The target is a DUF3828 domain-containing protein from Hymenobacter: MLVSCACTHSASEETTASGAERPVPAHTTTDTAATPVAVVQQFLRWYAPQADELNQLPLVPAAYSEDSTDIYAVDLEAVDSYLTTLRSSGYVSAAYAAARRAEYQQWADTLRLHPQYDGPPAGFDYDPIIFSQDAEELTELLRATPHLQHHTTDSAQVVLPQPSHAQMPRTGLAFGLSRHTGHWQIDKIWPVFTD

The starting nanobody, numbered sequentially along its chain: EVQLVESGGGLVEAGGSLRLSCVASGLTYIPYSMAWFRQVPGQEREFVSHISADGDDTYYADSVKGRFTISRDNAKNAMYLQMNELKPDDTAVYYCAAIRTFPFGSSPRGEPDFWGQGTQVTVSS

Predicted structure:
């Protein structure tokens, strides 16, 4: 019969949780609702209002040579500040920042060996988060239906469709994510072709 | 001044193979992904295949997937298209294209910046 303990209600009183371990603001367990898809969407919503300001940062400013000619060089201190700002969102990982820093370092080395004099170097006149010169594409990405793929316990890829181009196949913006301590973060962003 | 020159086209019987080459000159230190397109007179150019600047990522139109293989040799500034199991429907002028990438060789994004003059492939039945 029912030597029952319907009194399991008392189980709701979990005393140990009272500040025993640590604040888990990043733990905000609501973050259990922060799926890989949600993280990508939240990152873009965080990014959108400041995208123009971030894209105007002089990461590759004109600089003077000893010949008093204007040449373009990567300002790595500005790059570090830019990446710190992206990291402050909580949505992109240290791995993302390290990979981007290495890419800017390679460009710094490349521009030193092959100086450019005619305005901003090609490859730095695009939004490096969404891989586009068209600011309105960010609006479309925010509305896009995400496609989750390659999803494991600790790894995921999310793809957002991008607008069509006349001659090229349709692309999507891919986000590679990993999970650490219960939280998904973006490790890489790159365009891919989609079917 | 980037120039793309295709070669390796010709006449081949159905079921045969051809290997196209595209040699680039004047490419800057800005990375480019590369692609093959084809065109039949009176039709729009059709995408065939794409390869990333570093050569690690490839993509194929459904009509050629499994039969064509794109590759590149960056030391030679060259891209290749190995075309196997050719069909009469593959008859076209094949064009090489280069696409600027961002910020370091990782992307197919954008319209082609440069085009070659084309090489004719004819597949007889």
């Amino acid at each position: 019969m029912l030597v029952s303990c319907a009194c399991t209600h008392s189980a709701s009183e979990e005393t140990t949780a009272s500040g025993a371990e640590r604040p888990v603001p990043a733990h905000t367990t609501t973050d259990t609702a922060a799926t890989p898809v949600a993280v990508v969407q939240q990152f873009l919503r965080w990014y959108a209002p400041q995208a123009d300001e971030l894209n105007q940062l002089p990461l590759v400013p004109a600089a003077y040579s000893e010949d008093s000619t204007d040449i373009y060089a990567v300002d790595l201190e500005a790059v570090d500040s830019y990446l710190t700002t992206l990291r402050s969102s909580g949505y992109v990982s240290a791995a993302y920042a390290a990979a981007r820093r290495a890419e800017y370092q390679q460009w710094a080395d490349t521009l030193r060996l092959h100086p450019q004099y005619d305005g901003p170097p090609a490859g730095f006149d695009y939004d490096p988060i969404i891989f586009s010169q068209d600011a309105e594409e960010l609006t479309e990405l925010l509305r896009a239906t995400p496609h989750l793929q390659h999803h494991t316990t600790d790894s995921a890829q999310v793809v957002l469709p991008q607008p069509s181009h006349a001659q090229m196949p349709r692309t999507g913006l891919a986000f590679g994510l990993s999970r650490h301590t219960g939280h998904w973060q973006i490790d890489k962003i790159w365009p891919v072709f989609t079917d | 001044e980037v120039q793309l020159v295709e070669s390796g086209g010709g006449l081949v019987e159905a079921g045969g193979s051809l290997r196209l080459s595209c040699v680039a000159s004047g490419l800057t230190y800005i990375p480019y992904s590369m692609a093959w397109f084809r065109q039949v007179p009176g039709q729009e150019r059709e995408f065939v295949s794409h390869i990333s600047a570093d050569g690690d990522d490839t993509y194929y139109a459904d009509s050629v997937k499994g039969r064509f293989t794109i590759s590149r040799d960056n030391a030679k500034n060259a891209m290749y298209l190995q075309m196997n199991e050719l069909k009469p429907d593959d008859t076209a002028v094949y064009y090489c294209a280069a696409i600027r990438t961002f910020p370091f060789g990782s992307s197919p994004r954008g319209e082609p910046d440069f085009w070659g003059q084309g090489t004719q492939v004819t597949v007889s039945s």

All structures and outcomes here are computed rather than measured, with each effect judged by comparing predicted interfaces.

## Design 1: Pro31His

Following Pro31His in CDR1, the predicted complex is about as stable as before. Histidine rests against target Trp107 as proline does, suggesting that either ring serves here. Nothing is clearly gained, so the starting design remains the incumbent.

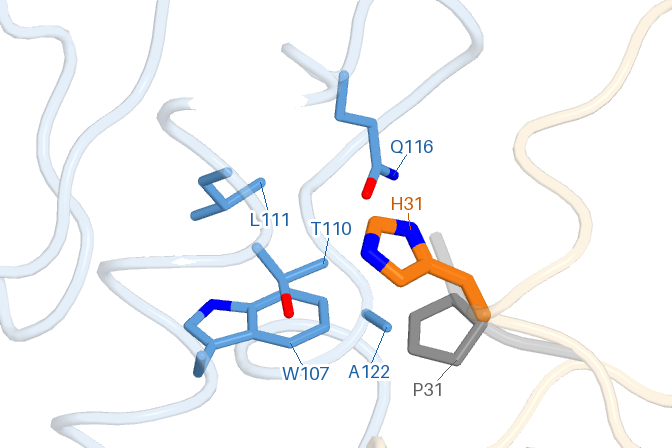
Pro31His near target Trp107, with the old binder overlaid on the new pose (old side chain gray, new orange, target residues blue). In every panel, a dashed line is a polar contact in that particular model; only those that persist from model to model count as bonds in the text.

## Design 2: Tyr59Met, Pro103Met, Gly110Tyr

In the variant with Tyr59Met in CDR2 and Pro103Met and Gly110Tyr in CDR3, predicted recognition of the target is poorer. Met59 still lies against target Pro169 and Phe193, but lacks the tyrosine's hydrogen bonds to Asp195 and the Thr194 backbone. Met103 adds packing against target Tyr104, Trp107 and Phe124, while Tyr110 only grazes the surface. The lost hydrogen bonds may outweigh the new packing, and the incumbent stays.

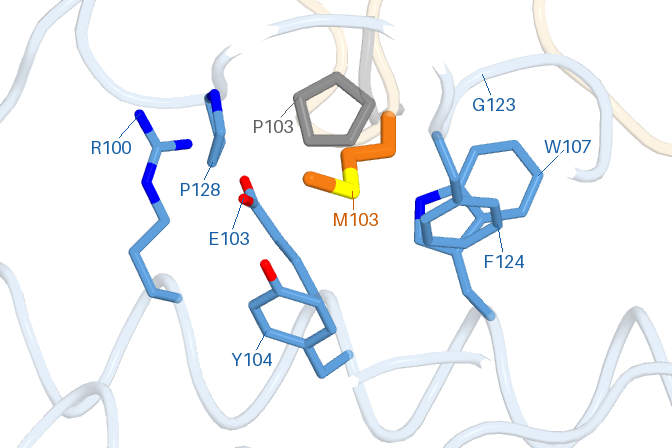
Pro103Met among target Tyr104, Trp107 and Phe124.

## Design 3: Tyr59Lys, Arg100Trp, Glu111Val

When Tyr59Lys, Arg100Trp and Glu111Val enter the incumbent, predicted binding is greatly weakened, with no reliable placement of the nanobody. The set removes the Tyr59 ring and the hydrogen bond from CDR3 Glu111 to target His165, while Arg100 had little contact to lose. The cost cannot be divided among them.

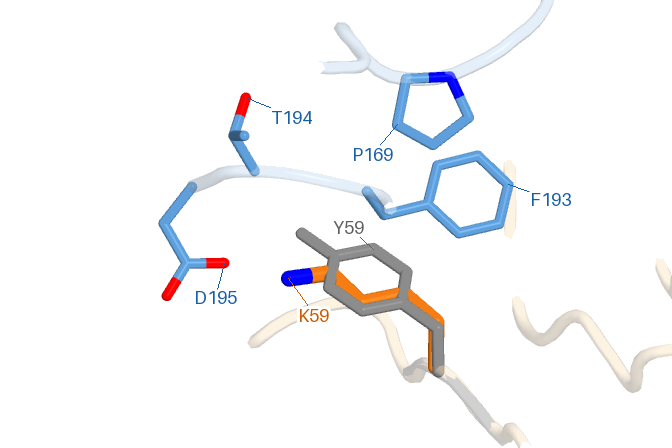
Tyr59Lys, overlaid on the earlier pose, near target Pro169, Phe193 and Asp195.

## Design 4: Pro31Leu, Tyr59Trp

One would expect the Pro31Leu, Tyr59Trp variant to bind far more weakly than the incumbent. No trustworthy complex emerges. Tryptophan may be too bulky for the tyrosine's place against target Pro169 and Phe193, though leucine beside target Trp107 could also contribute.

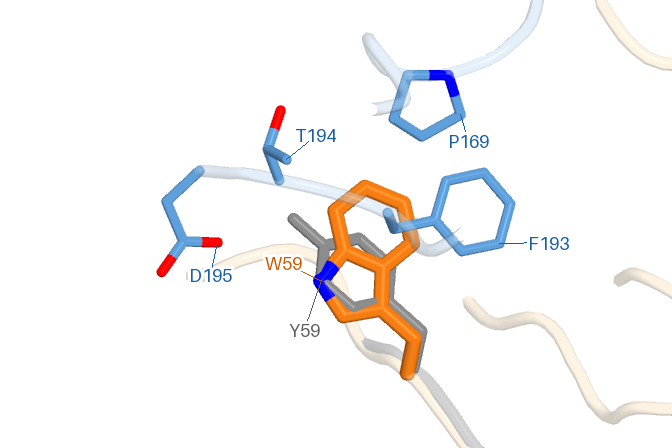
Tyr59Trp, overlaid on the earlier pose, beside target Pro169 and Phe193.

## Design 5: Pro112Arg

Following Pro112Arg in CDR3, the modelled complex is far less stable and its geometry uncertain, so proline stays. Its compact ring sits against target Met168 and restrains the loop backbone. A long, charged arginine probably does neither job well.

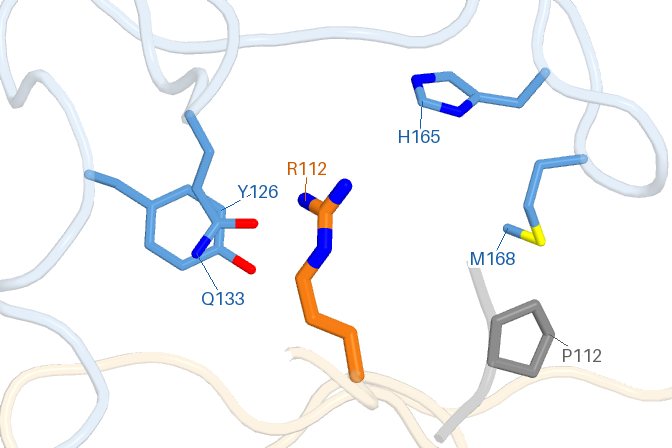
Pro112Arg, overlaid on the earlier pose, near target His165 and Met168.

## Design 6: Ser107Val

In the Ser107Val variant, predicted recognition is better. Serine at this CDR3 position meets only target Pro191, whereas valine extends along the strand to Val192 and Phe193. A branched, nonpolar side chain plausibly suits this hydrophobic stretch better than a hydroxyl does. Binder Pro103 also gains contact with target Gly123 and Tyr126. This design becomes the incumbent.

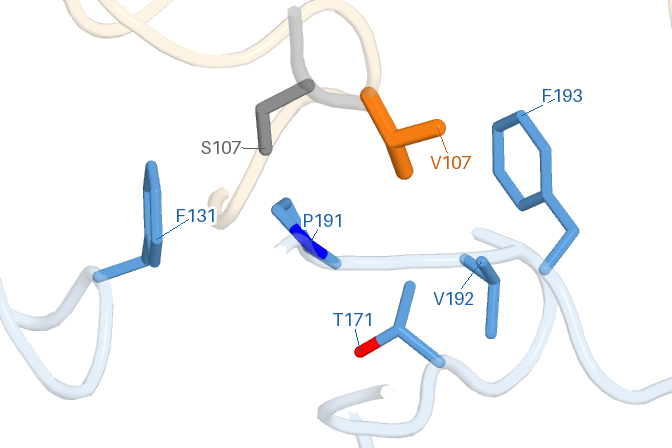
Ser107Val beside target Pro191, Val192 and Phe193.

## Design 7: Tyr29Asp, Phe104Leu, Gly110Ala

When Tyr29Asp, Phe104Leu and Gly110Ala are introduced, predicted binding is weakened. In CDR1, Tyr29 spans target Trp107, Thr110, His114 and Gln116, but aspartate reaches only His114, with which it forms a hydrogen bond. In CDR3, Leu104 trades target Tyr104 and Phe124 for target Arg100 and Phe131, and Ala110 contributes little. Reduced aromatic surface is a likely cause, and the set is dropped.

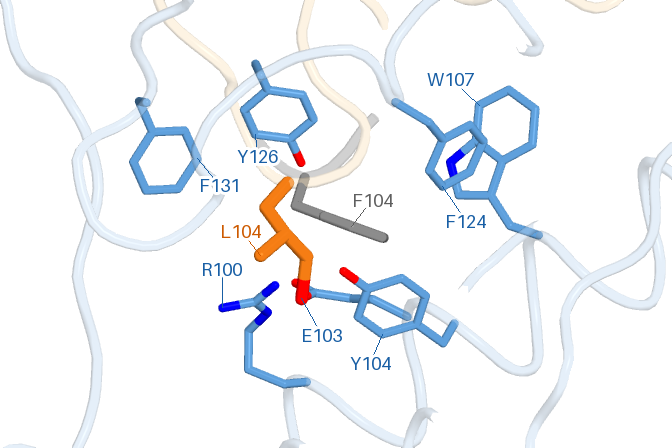
Phe104Leu among target Glu103, Tyr104, Phe124 and Phe131.

## Design 8: Arg109Ala

The Arg109Ala variant is expected to bind far more weakly than the incumbent. This CDR3 arginine forms a salt bridge with target Glu137, hydrogen-bonds to Gln162 and the Phe131 backbone, and lies along Thr171 and Pro191. With alanine all of that is lost, the nanobody shifts, and the methyl group ends up against target Tyr126. Arginine appears to anchor the loop through both reach and charge, and it stays.

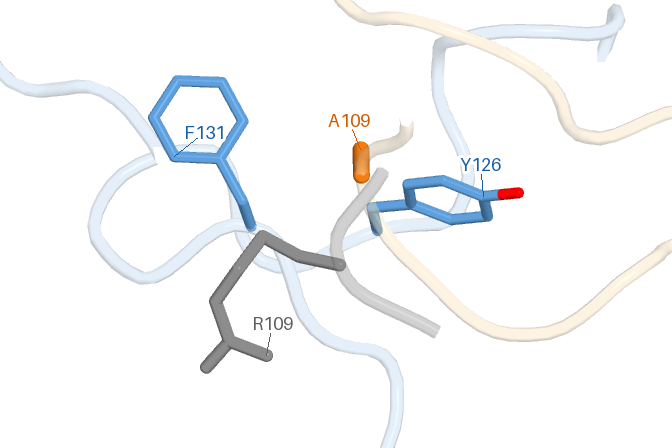
Arg109Ala near target Tyr126 and Phe131, with the old binder overlaid on the new pose.

## Design 9: Val107Ser, Arg109Ser

Following Val107Ser and Arg109Ser, the predicted complex is much less stable, with no dependable binding orientation. This fits the single substitutions: the pair gives up the favorable valine, and serine cannot replace the salt bridge to target Glu137. Neither is kept.

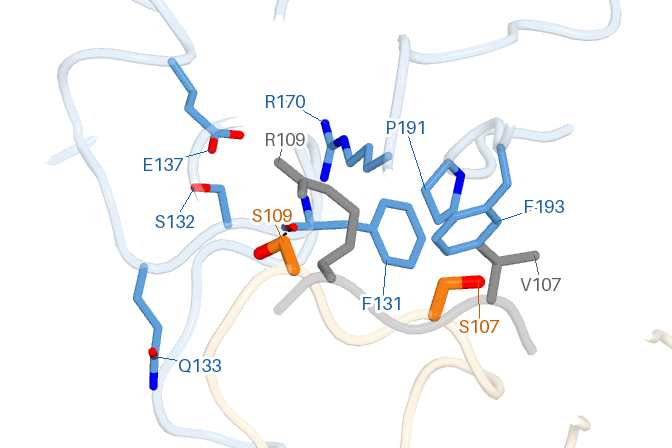
Val107Ser and Arg109Ser with target Glu137, Pro191 and Phe193.

## Design 10: Tyr29His, Phe104Gly, Pro108Ser

In the Tyr29His, Phe104Gly, Pro108Ser variant, modelled recognition is far poorer than the incumbent's. His29 retains only target His114, Gly104 has no ring to lay against target Tyr104 and Phe124, and Ser108 loses the proline's contact with target Phe193. The nanobody also shifts on the target. Besides stripping away packing, adding a glycine and removing a proline may loosen CDR3.

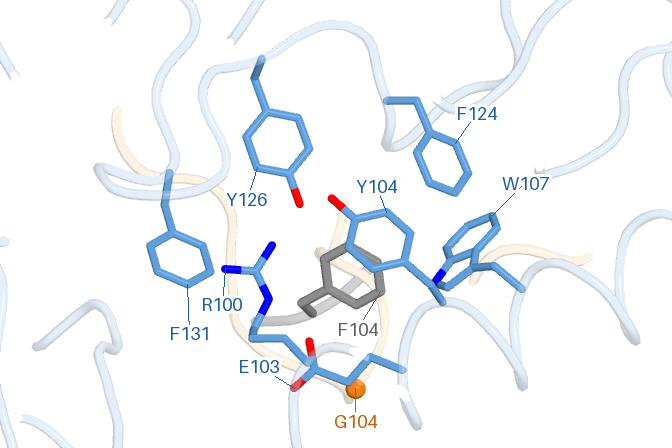
Phe104Gly near target Glu103, Tyr104 and Phe124.

## Design 11: His50Val, Phe102Arg, Gly110Ile

With His50Val, Phe102Arg and Gly110Ile in the incumbent, predicted binding is sharply weakened. Val50 in CDR2 keeps target Phe193, and Ile110 gains packing against target Met168 and Phe193. However, Arg102 in CDR3 holds target Tyr126 but loses Phe131, and binder Val107 leaves target Pro191. Placing a charge against that aromatic pair may be part of the cost.

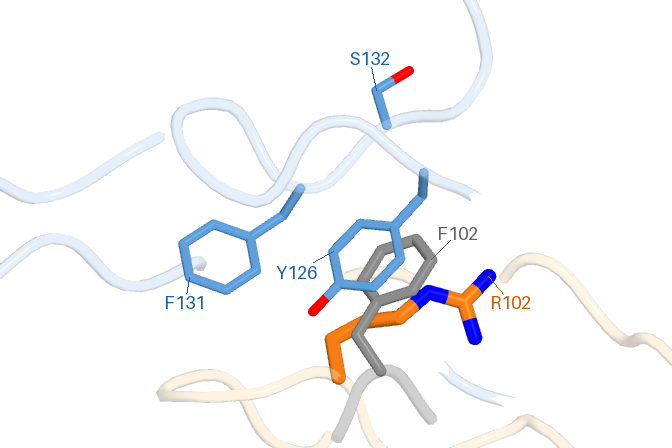
Phe102Arg beside target Tyr126 and Phe131.

## Design 12: Phe102Tyr, Gly105Ala, Glu111Asp

One would expect the Phe102Tyr, Gly105Ala, Glu111Asp variant to bind more tightly. Tyr102 preserves the aromatic contact with target Tyr126 and Phe131 and extends to the polar Ser132 and Gln133. Ala105 sets a methyl group against target Phe131 and Pro191. Glu111 has no consistent partner in the incumbent, whereas the shorter aspartate hydrogen-bonds to the target backbone at Ala166, Gln167 and Met168. Any of these CDR3 substitutions could help, and all pass into the new incumbent.

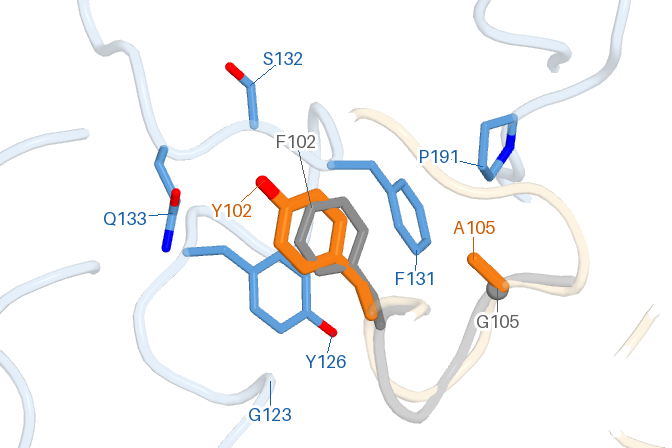
Phe102Tyr and Gly105Ala with target Tyr126, Phe131, Gln133 and Pro191.

## Design 13: Ile30Val, Pro103Asn

Following Ile30Val in CDR1 and Pro103Asn in CDR3, the computed complex is more stable, and this design becomes the incumbent. Val30 meets target Ala122 just as isoleucine does. Asn103 gives up the proline's packing around target Trp107 and Tyr126, while binder Ser106 gains target Pro191. These contacts do not readily explain the improvement.

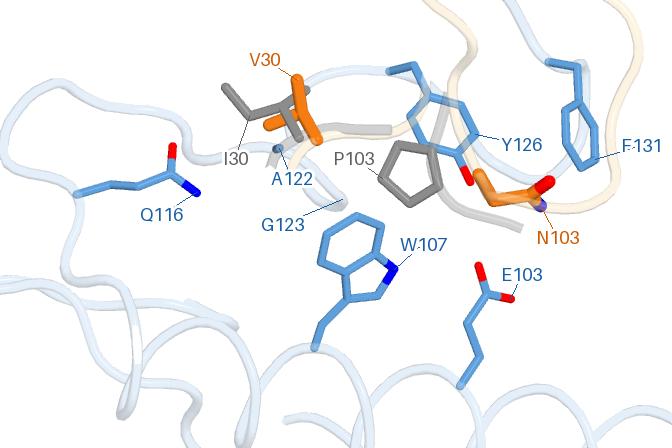
Ile30Val and Pro103Asn near target Trp107, Ala122 and Tyr126.

## Design 14: His50Tyr, Tyr102Leu, Gly110Arg

In the His50Tyr, Tyr102Leu, Gly110Arg variant, predicted recognition falls far below the incumbent's. Tyr50 keeps target Phe193, but Leu102 loses target Ser132 and Gln133, including a hydrogen bond to the Gln133 backbone. Arg110 reaches target Tyr126, while the salt bridge between binder Arg100 and target Asp125 disappears. The lost polar contacts may account for the decline.

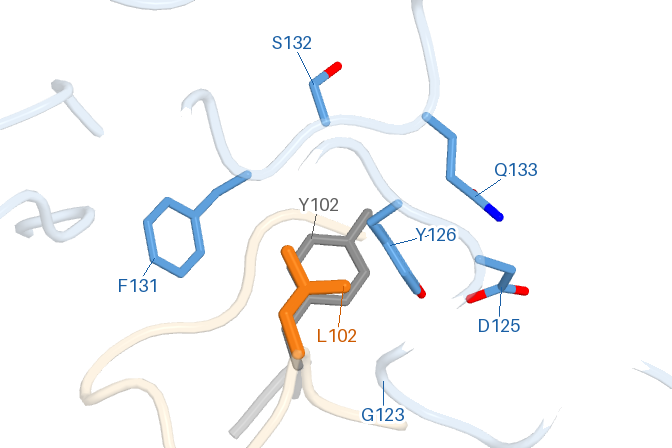
Tyr102Leu beside target Tyr126, Phe131, Ser132 and Gln133.

## Design 15: Tyr102Val, Val107Phe

When Tyr102Val and Val107Phe are introduced, predicted binding is greatly weakened, and the incumbent stands. Val102, like leucine, falls short of target Ser132 and Gln133. Phe107 meets the same target strand residues as valine, so its bulk brings no new partners, and binder Ser106 loses target Pro191. Either lost reach or crowding could be responsible.

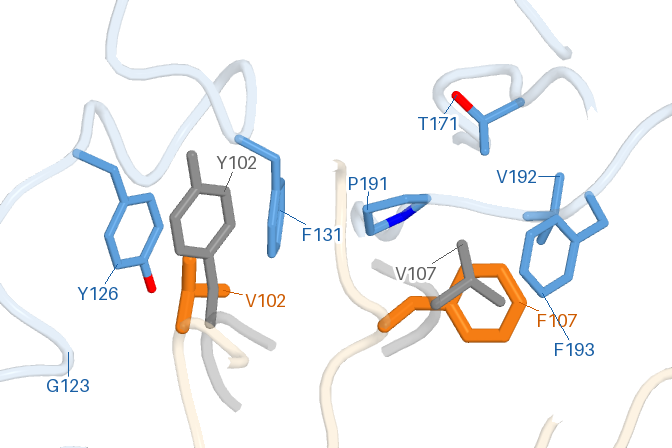
Tyr102Val and Val107Phe with target Tyr126, Phe131, Pro191 and Phe193.

## Design 16: Arg109Tyr, Gly110Lys, Pro112Tyr

The Arg109Tyr, Gly110Lys, Pro112Tyr variant is expected to bind far more weakly than the incumbent, and it cannot be placed with confidence. It removes both the salt bridge to target Glu137 and the proline against target Met168. Replacing either Arg109 or Pro112 alone is already very costly, so the role of Lys110 is unclear.

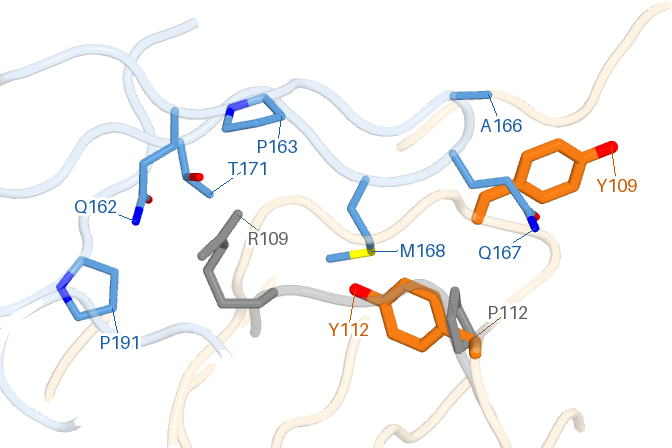
Arg109Tyr and Pro112Tyr, overlaid on the earlier pose, near target Gln162, Met168 and Pro191.

## What the predictions favor

The best overall is design 13, which carries Ile30Val, Phe102Tyr, Pro103Asn, Gly105Ala, Ser107Val and Glu111Asp. Its interface is confidently modelled, and it is predicted to bind far better than the start.

Its sequence: EVQLVESGGGLVEAGGSLRLSCVASGLTYVPYSMAWFRQVPGQEREFVSHISADGDDTYYADSVKGRFTISRDNAKNAMYLQMNELKPDDTAVYYCAAIRTYNFASVPRGDPDFWGQGTQVTVSS

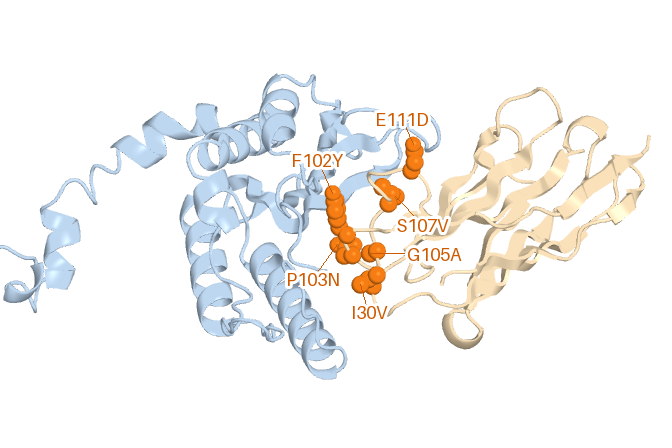
The final complex, with the target pale blue, the binder pale orange and the substituted side chains as orange spheres.

The predictions favor an interface carried mainly by CDR3. Single substitutions give the firmest support to binder Arg109 for pairing with target Glu137, Pro112 against target Met168, and a compact hydrophobic Val107 on the target strand from Pro191 to Phe193. Combined substitutions suggest keeping Tyr102, whose ring and hydroxyl suit the aromatic and polar target surface around Phe131 and Gln133, together with a small Ala105 and a short, acidic Asp111 facing the target backbone at Met168. They also favor the binder's aromatic Tyr29 near target His114, Tyr59 on target Pro169 and Phe193, and Phe104 on target Trp107.

The predictions argue against replacing binder Arg109 or Pro112 and, less directly, against exchanging Tyr59, shrinking the aromatics at 29 and 104, or putting aliphatic or charged side chains at 102. Binder Gly110 is probably best left alone, since every design that enlarges it fares worse, although always alongside other substitutions.